A nanobody against a nuclear transport factor 2 family protein

The target is a nuclear transport factor 2 family protein from Acidobacteriota.

Target sequence: MIRPLSCLLMPALLLAAPTPKNLSPAGTVERQIELFNAHDLEGFLALFADDVEVSEIPGTSAPTGKARLRELYAERFRANPDLHASAKAQMLSGTFVIQKEVIKGRAGKSDPLEALVIYQVKAGKIVKMWGLRD

Starting nanobody, numbered sequentially along the chain: QVQLQESGGGLVQAGGSLRLSCAGSGRTSDILLIAWFRQAPGKEREFVSSITWSGDYTVYRDSVKGRFTIARDNAANAVYLQMNSLKPEDTAVYYCAAITKDSSGVYWGQGTQVTVSS

In silico complex, binder last:
Amino acid sequence: MIRPLSCLLMPALLLAAPTPKNLSPAGTVERQIELFNAHDLEGFLALFADDVEVSEIPGTSAPTGKARLRELYAERFRANPDLHASAKAQMLSGTFVIQKEVIKGRAGKSDPLEALVIYQVKAGKIVKMWGLRD
Amino acid sequence: QVQLQESGGGLVQAGGSLRLSCAGSGRTSDILLIAWFRQAPGKEREFVSSITWSGDYTVYRDSVKGRFTIARDNAANAVYLQMNSLKPEDTAVYYCAAITKDSSGVYWGQGTQVTVSS
Repeated sequence: MIRPLSCLLMPALLLAAPTPKNLSPAGTVERQIELFNAHDLEGFLALFADDVEVSEIPGTSAPTGKARLRELYAERFRANPDLHASAKAQMLSGTFVIQKEVIKGRAGKSDPLEALVIYQVKAGKIVKMWGLRD
Repeated sequence: QVQLQESGGGLVQAGGSLRLSCAGSGRTSDILLIAWFRQAPGKEREFVSSITWSGDYTVYRDSVKGRFTIARDNAANAVYLQMNSLKPEDTAVYYCAAITKDSSGVYWGQGTQVTVSS
């Protein structure tokens, strides 16, 4: 004479930790700009591969690597408290993101820096960043 | 594979003009953008100007803005660099480079000499 309860237990599967997701190439580059503008050094660096290639002359061989990038950007953020990047005119091709970037707030420079930047993104990490700028 | 050939270099007096061409052949559908660089004797190679293969987006080195114009030449499968009001400091070997989506990522031309005398 006891009615069964209609909802006894939630499955244990509802307690599983969420699975992290990789951002798309476009999403990764957008997030990198946000973290650059926040001057969040470790957040910014987390979006780069350990062996990332960063250059102003494409195809010159020496990989920069994340450790060197940390040194450069730690000083850049410290020396330039108003540093700000904006991006526009994005073109996507597979793992490549190409966009026009304007950098303002460089100490001692009144004019913005303009660049065409080529990113290659694999598994949510930037593996190449080539900046065609002055 | 992409092959690039520069042309249009030469000797010109200060205030003069030259038009450089970067002609692409091979798998040109892999090209994302073309850039011009230059290298003067004893100096590092430096960026001059770039254009996306679509022709929509251009960037210039500050010292050449207003004097140089980069454009896509659709009929010739090429990019040209119109260089006006040339100065002796523009003297260099000019190289074009194609940034590509294939595994090589970049291809360079052999360069063309520009000499500006005063």

All structures, gains, losses and ties described here are computed estimates, not measurements.

S103T in CDR3, set against the starting design, leaves the advantage in predicted binding with the start. Binder S103 has no stable contact with the target, and the variant cannot be placed reliably, so the contacts do not explain the cost of an added methyl group.

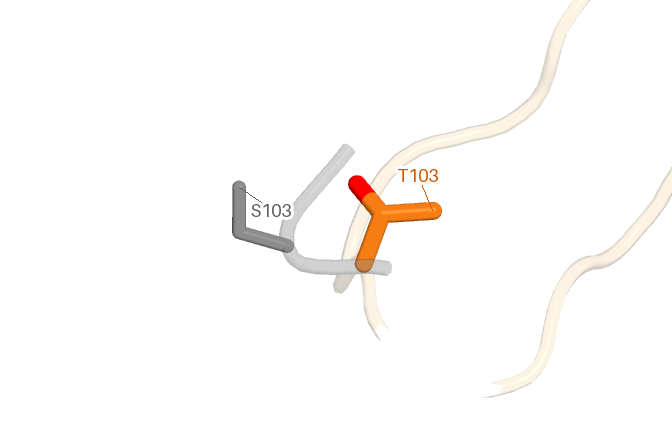
S103T overlaid on the earlier pose, with the old side chain gray and the new orange; target residues, blue elsewhere, are too distant to draw. Dashes in these pictures mark polar contacts in a single prediction; the text goes by what most predictions agree on, which may be fewer bonds.

Put simply, T58W in CDR2 with K101H in CDR3 is predicted to make the binder stick less tightly. Binder T58 makes no lasting contact, while K101 rests against target F96. Histidine may lack lysine's reach, or tryptophan may be too bulky, but the variant's pose is uncertain and neither substitution is isolated.

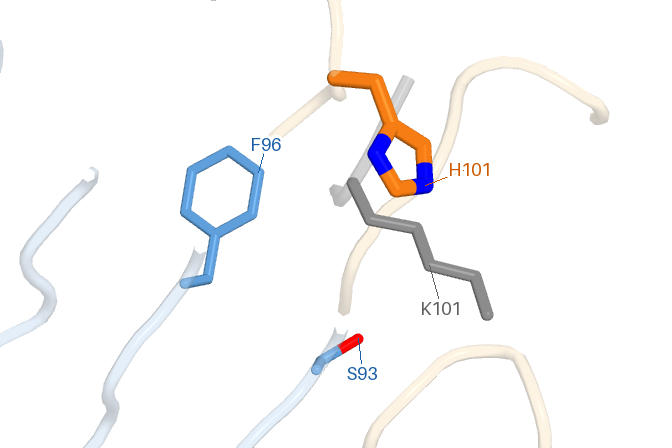
K101H with target S93 and F96.

The S54D variant's modelled affinity seems higher than that of the running best. Neither serine nor aspartate at this CDR2 position engages the target consistently, so direct contacts do not account for the gain. S54D is carried forward.

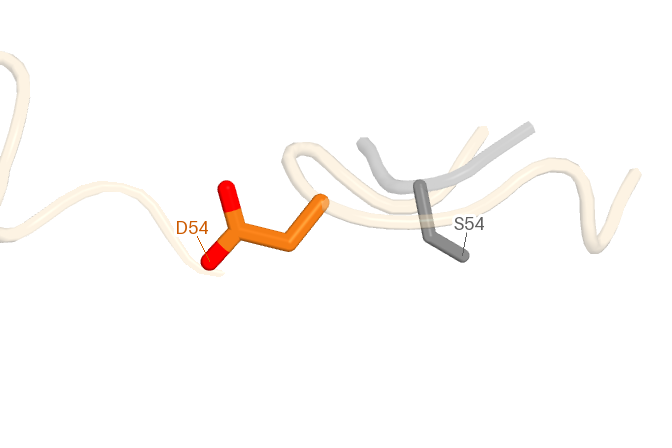
S54D, with no target residue near enough to draw.

If you make A35D in CDR1 and T52M in CDR2, predicted binding goes down. Methionine keeps threonine's contact with target M91 and reaches target I98, which binder L32 stops touching. Aspartate loses alanine's glancing contact with target L132. Competition for I98 or a charge near a nonpolar surface could be responsible.

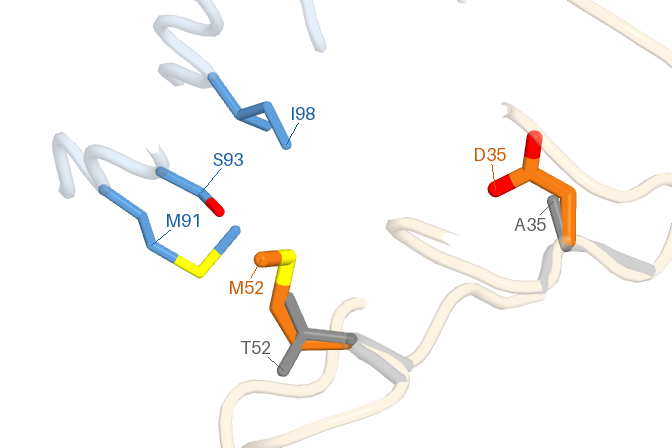
T52M and A35D with target M91, S93 and I98, the old binder overlaid on the new pose.

The variant with Y57R in CDR2 and G105R in CDR3 is predicted to be a far worse binder than the running best. Binder Y57 lies against target A89, K100 and L116 and hydrogen-bonds to the K100 backbone, while binder G105 grazes target W130. No dependable pose emerges; losing the ring and crowding the glycine site are both plausible causes.

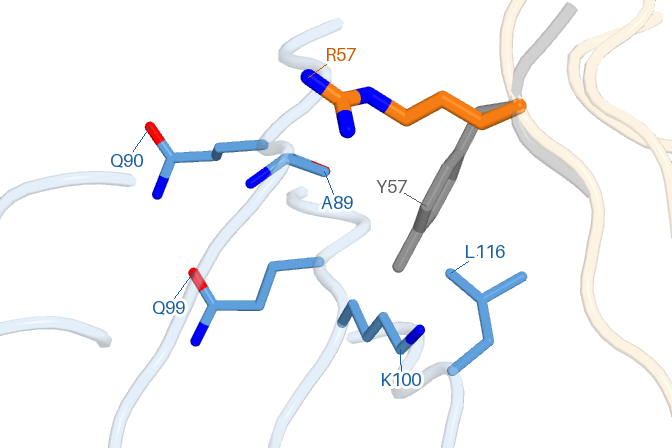
Y57R overlaid on the earlier pose, with target A89, Q90, Q99, K100 and L116.

Following L32Y in CDR1, the binder is expected to bind much more weakly. The leucine nestles against target M91, F96 and I98, whereas the variant finds no convincing placement. This hydrophobic patch may not accommodate a longer, rigid ring with a polar tip.

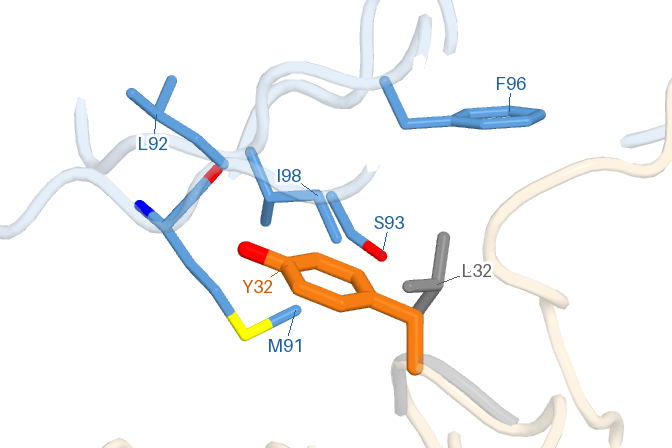
L32Y overlaid on the earlier pose, with target M91, L92, S93, F96 and I98.

L32G with I99L, set against the running best, gives the running best a large predicted advantage. Glycine removes the side chain serving that same patch, and leucine reshapes the CDR3 residue that meets target P58, I118 and W130. The resulting pose is unreliable, and either change could contribute.

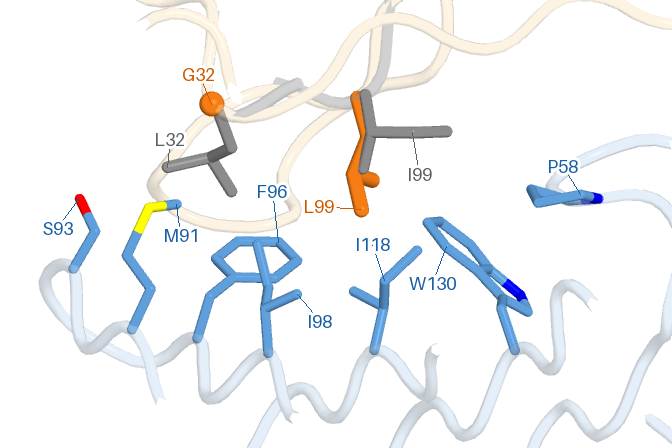
I99L and L32G overlaid on the earlier pose, with target P58, M91, S93, F96, I98, I118 and W130.

In short, Y57W with S103T is predicted to make the binder stick much more tightly. Tryptophan keeps target A89 and L116 and adds Q90, M91 and Q99. Tyrosine's hydrogen bond to target K100 disappears, but binder T58 gains a backbone hydrogen bond with that residue. Binder L33 gains target L132, while binder D62 stops packing against target D134. Binder position 103 still has no stable contact. The broader indole plausibly covers the target's strands better, although Y57W is not tested alone. Both substitutions join S54D in the running best.

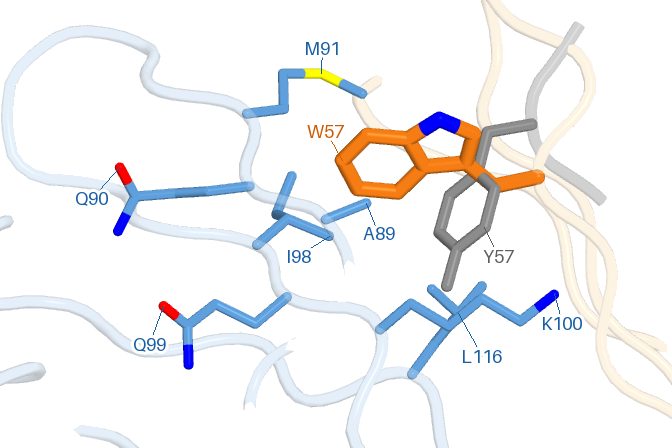
Y57W with target A89, Q90, M91, I98, Q99, K100 and L116.

The K101R variant's computed affinity appears about the same as that of the running best. Arginine preserves the contact with target F96 and adds a hydrogen bond to target S93, which may merely replace bonds to water. Lysine stays.

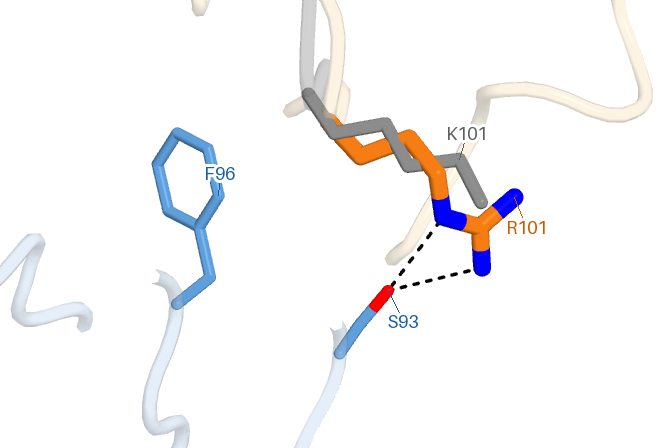
K101R with target S93 and F96.

If you make G55S in CDR2 together with K101R, predicted binding drops sharply. Arginine again meets target S93 and F96, and binder position 55 has no persistent contact before or after, yet the pose moves. Binder L33, R45 and F47 lose target L132, I57 and R133, respectively. F47 picks up target L116, and binder D62 forms a salt bridge with target K100 but approaches the like-charged E114. Since K101R alone is neutral, G55S is implicated, perhaps because the loop needs glycine's backbone freedom.

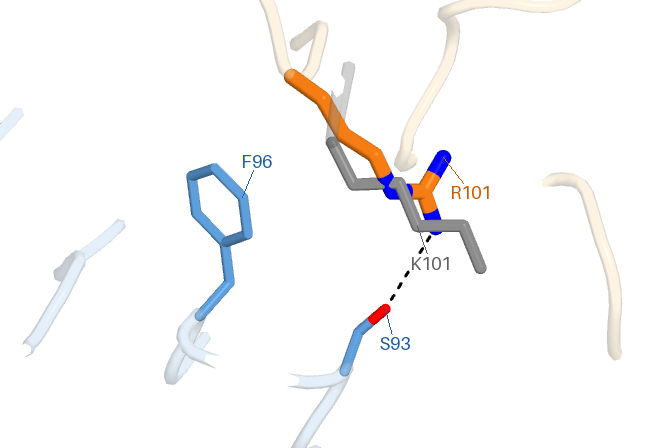
K101R in the double variant, with target S93 and F96.

The T52V variant is modelled as about as good a binder as the running best. Threonine sits against target M91, whereas valine only brushes target I98 and L116. The two are similar in size, and the tie suggests that the hydroxyl is dispensable. Threonine is retained.

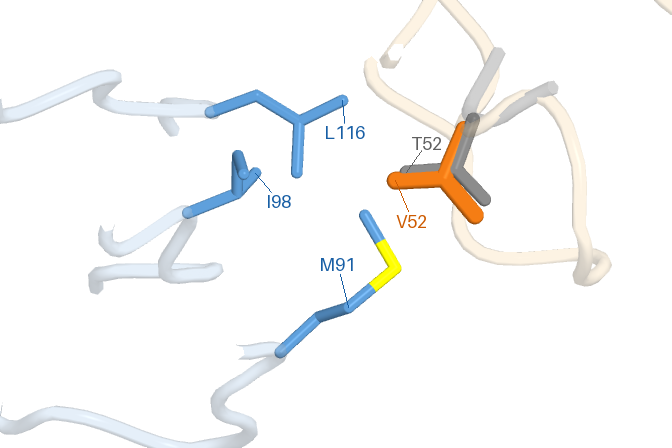
T52V with target M91, I98 and L116.

Following W53I and G55S in CDR2, the binder is predicted to bind far more weakly. Neither residue at binder position 53 holds a contact, and S55 only skims target M91. The binder shifts: V59 and D62 engage target K100, and D62 gains a backbone hydrogen bond with target E114. Meanwhile binder L33 and F47 lose target L132, and binder R45 loses target I57. This resembles the previous G55S variant, though W53I may contribute.

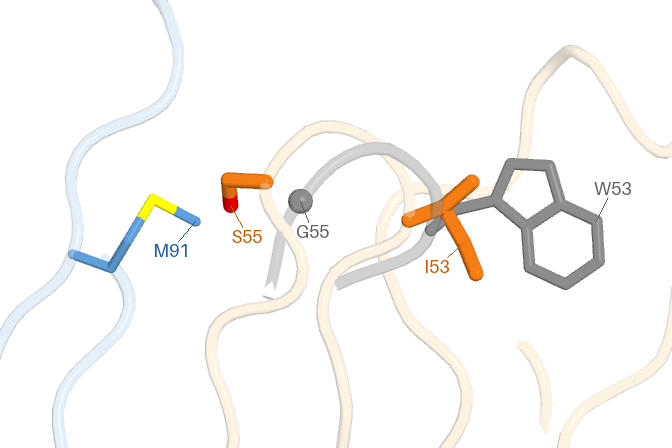
G55S and W53I with target M91, the old binder overlaid on the new pose.

Between I34V with G55S and the running best, predicted binding strongly favors the running best. Binder position 34, in CDR1, has no stable contact in either form, and S55 again grazes target M91. In the displaced pose, binder L33, R45 and F47 lose target L132, I57 and R133. Binder R45 and V106 pick up target P58 and I57, respectively, and binder D62 nears the negative charge of target E114. The recurring displacement suggests that serine distorts CDR2.

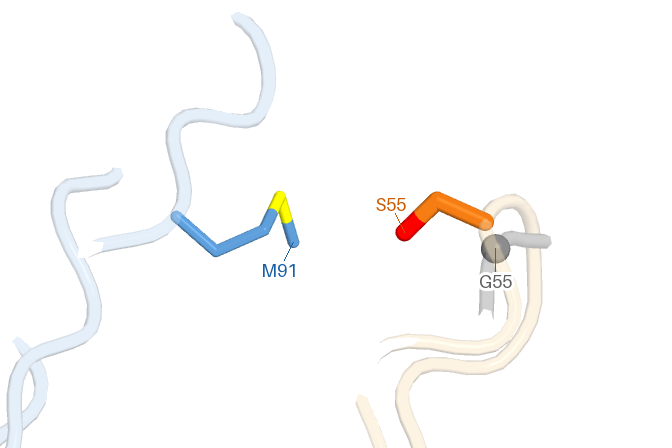
G55S with target M91, the old binder overlaid on the new pose.

Put simply, D56G in CDR2 leaves the binder sticking about as before in the prediction. Neither residue holds on to the target, so the carboxylate seems unnecessary. Binder T52 gains a contact with target L116 without evident benefit, and the substitution is not kept.

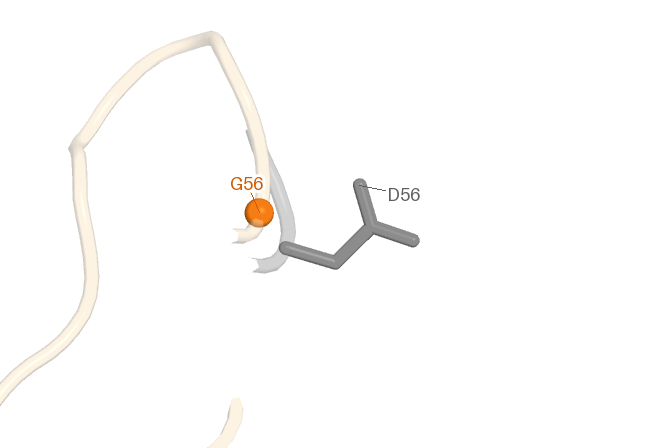
D56G, with no target residue near enough to draw.

With I34V and K101R, modelled affinity seems about level with the running best. Binder position 34 remains without a stable contact, and arginine trades lysine's packing against target F96 for a hydrogen bond to target S93. Neither substitution is kept, but the tolerance of I34V here further implicates G55S in the earlier loss.

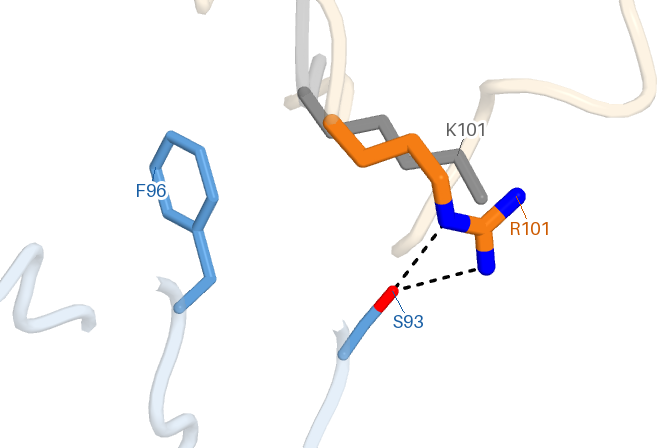
K101R in the variant carrying I34V, with target S93 and F96.

If you make W57N and V59Y in CDR2, expected binding falls steeply. Asparagine keeps none of tryptophan's contacts with target A89, Q90, M91, Q99 and L116. Valine touches target A115 and L116, whereas tyrosine lies against K100, E114 and L116 and hydrogen-bonds to the E114 backbone. Binder L33, F37 and T58 also lose their links to target L132, I57 and K100. The new contacts apparently cannot offset these losses, though the two substitutions are not separated.

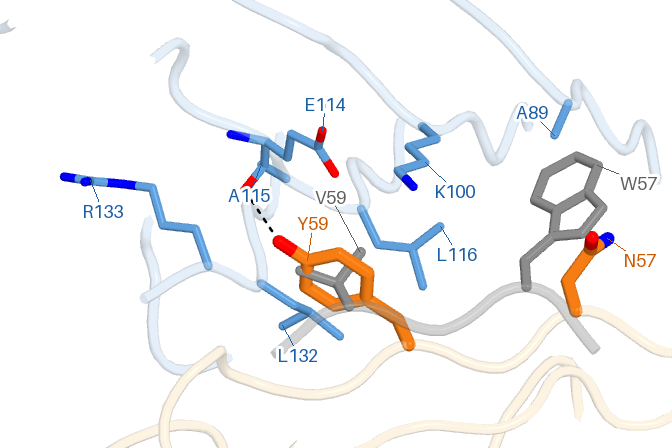
V59Y and W57N with target A89, K100, E114, A115, L116, L132 and R133.

The variant with T52V and K101R is predicted to be about as good a binder as the running best. Valine loosens the contact with target M91, while arginine keeps target F96 and bonds to S93. The substitutions are neutral together, as they are apart, and neither is adopted.

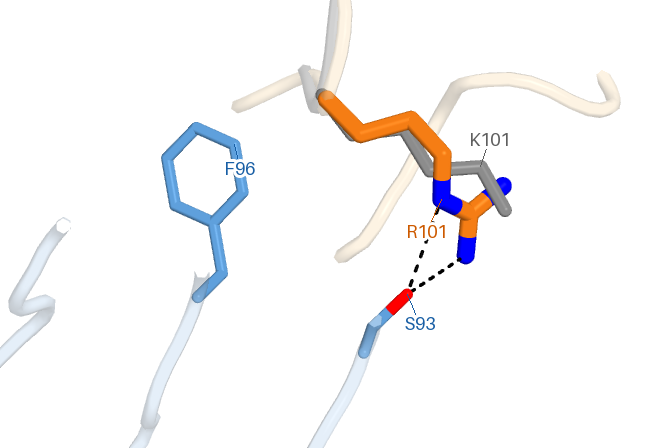
K101R in the variant carrying T52V, with target S93 and F96.

The best design overall carries S54D, Y57W and S103T. It is predicted to bind far better than the start, with moderate confidence in its modelled interface.

Final sequence: QVQLQESGGGLVQAGGSLRLSCAGSGRTSDILLIAWFRQAPGKEREFVSSITWDGDWTVYRDSVKGRFTIARDNAANAVYLQMNSLKPEDTAVYYCAAITKDTSGVYWGQGTQVTVSS

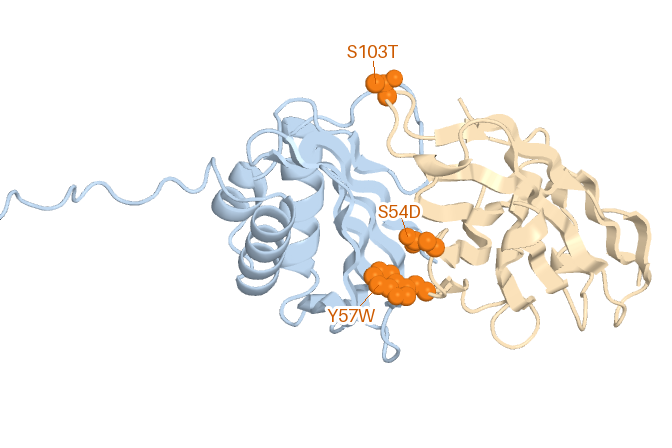
The final complex, with the target pale blue, the binder pale orange, and the S54D, Y57W and S103T side chains as orange spheres.

The predictions favor a binder that covers the largely hydrophobic face of the target's strands. They point to a broad aromatic at binder position 57, over target A89, M91 and L116, and to aliphatic side chains nearby: binder L32 against target F96 and I98, L33 against I98, I118 and L132, and I99 against P58, I118 and W130. The binder's framework aromatics F37 and W108 meet the target loop at I57 and P58, and binder F47 covers target L132. Binder R61 and K65 pair with target D134 and E114. L33 and these framework residues are supported by modelled contacts alone.

Binder position 101 accepts lysine or arginine, 52 threonine or valine, and 56 aspartate or glycine. Aspartate at 54 and glycine at 55 are favored despite lacking stable contacts. The predictions discourage tyrosine at 32, serine at 55 and the combinations that remove the ring at 57, and they do not reward new polar contacts gained at the expense of hydrophobic packing.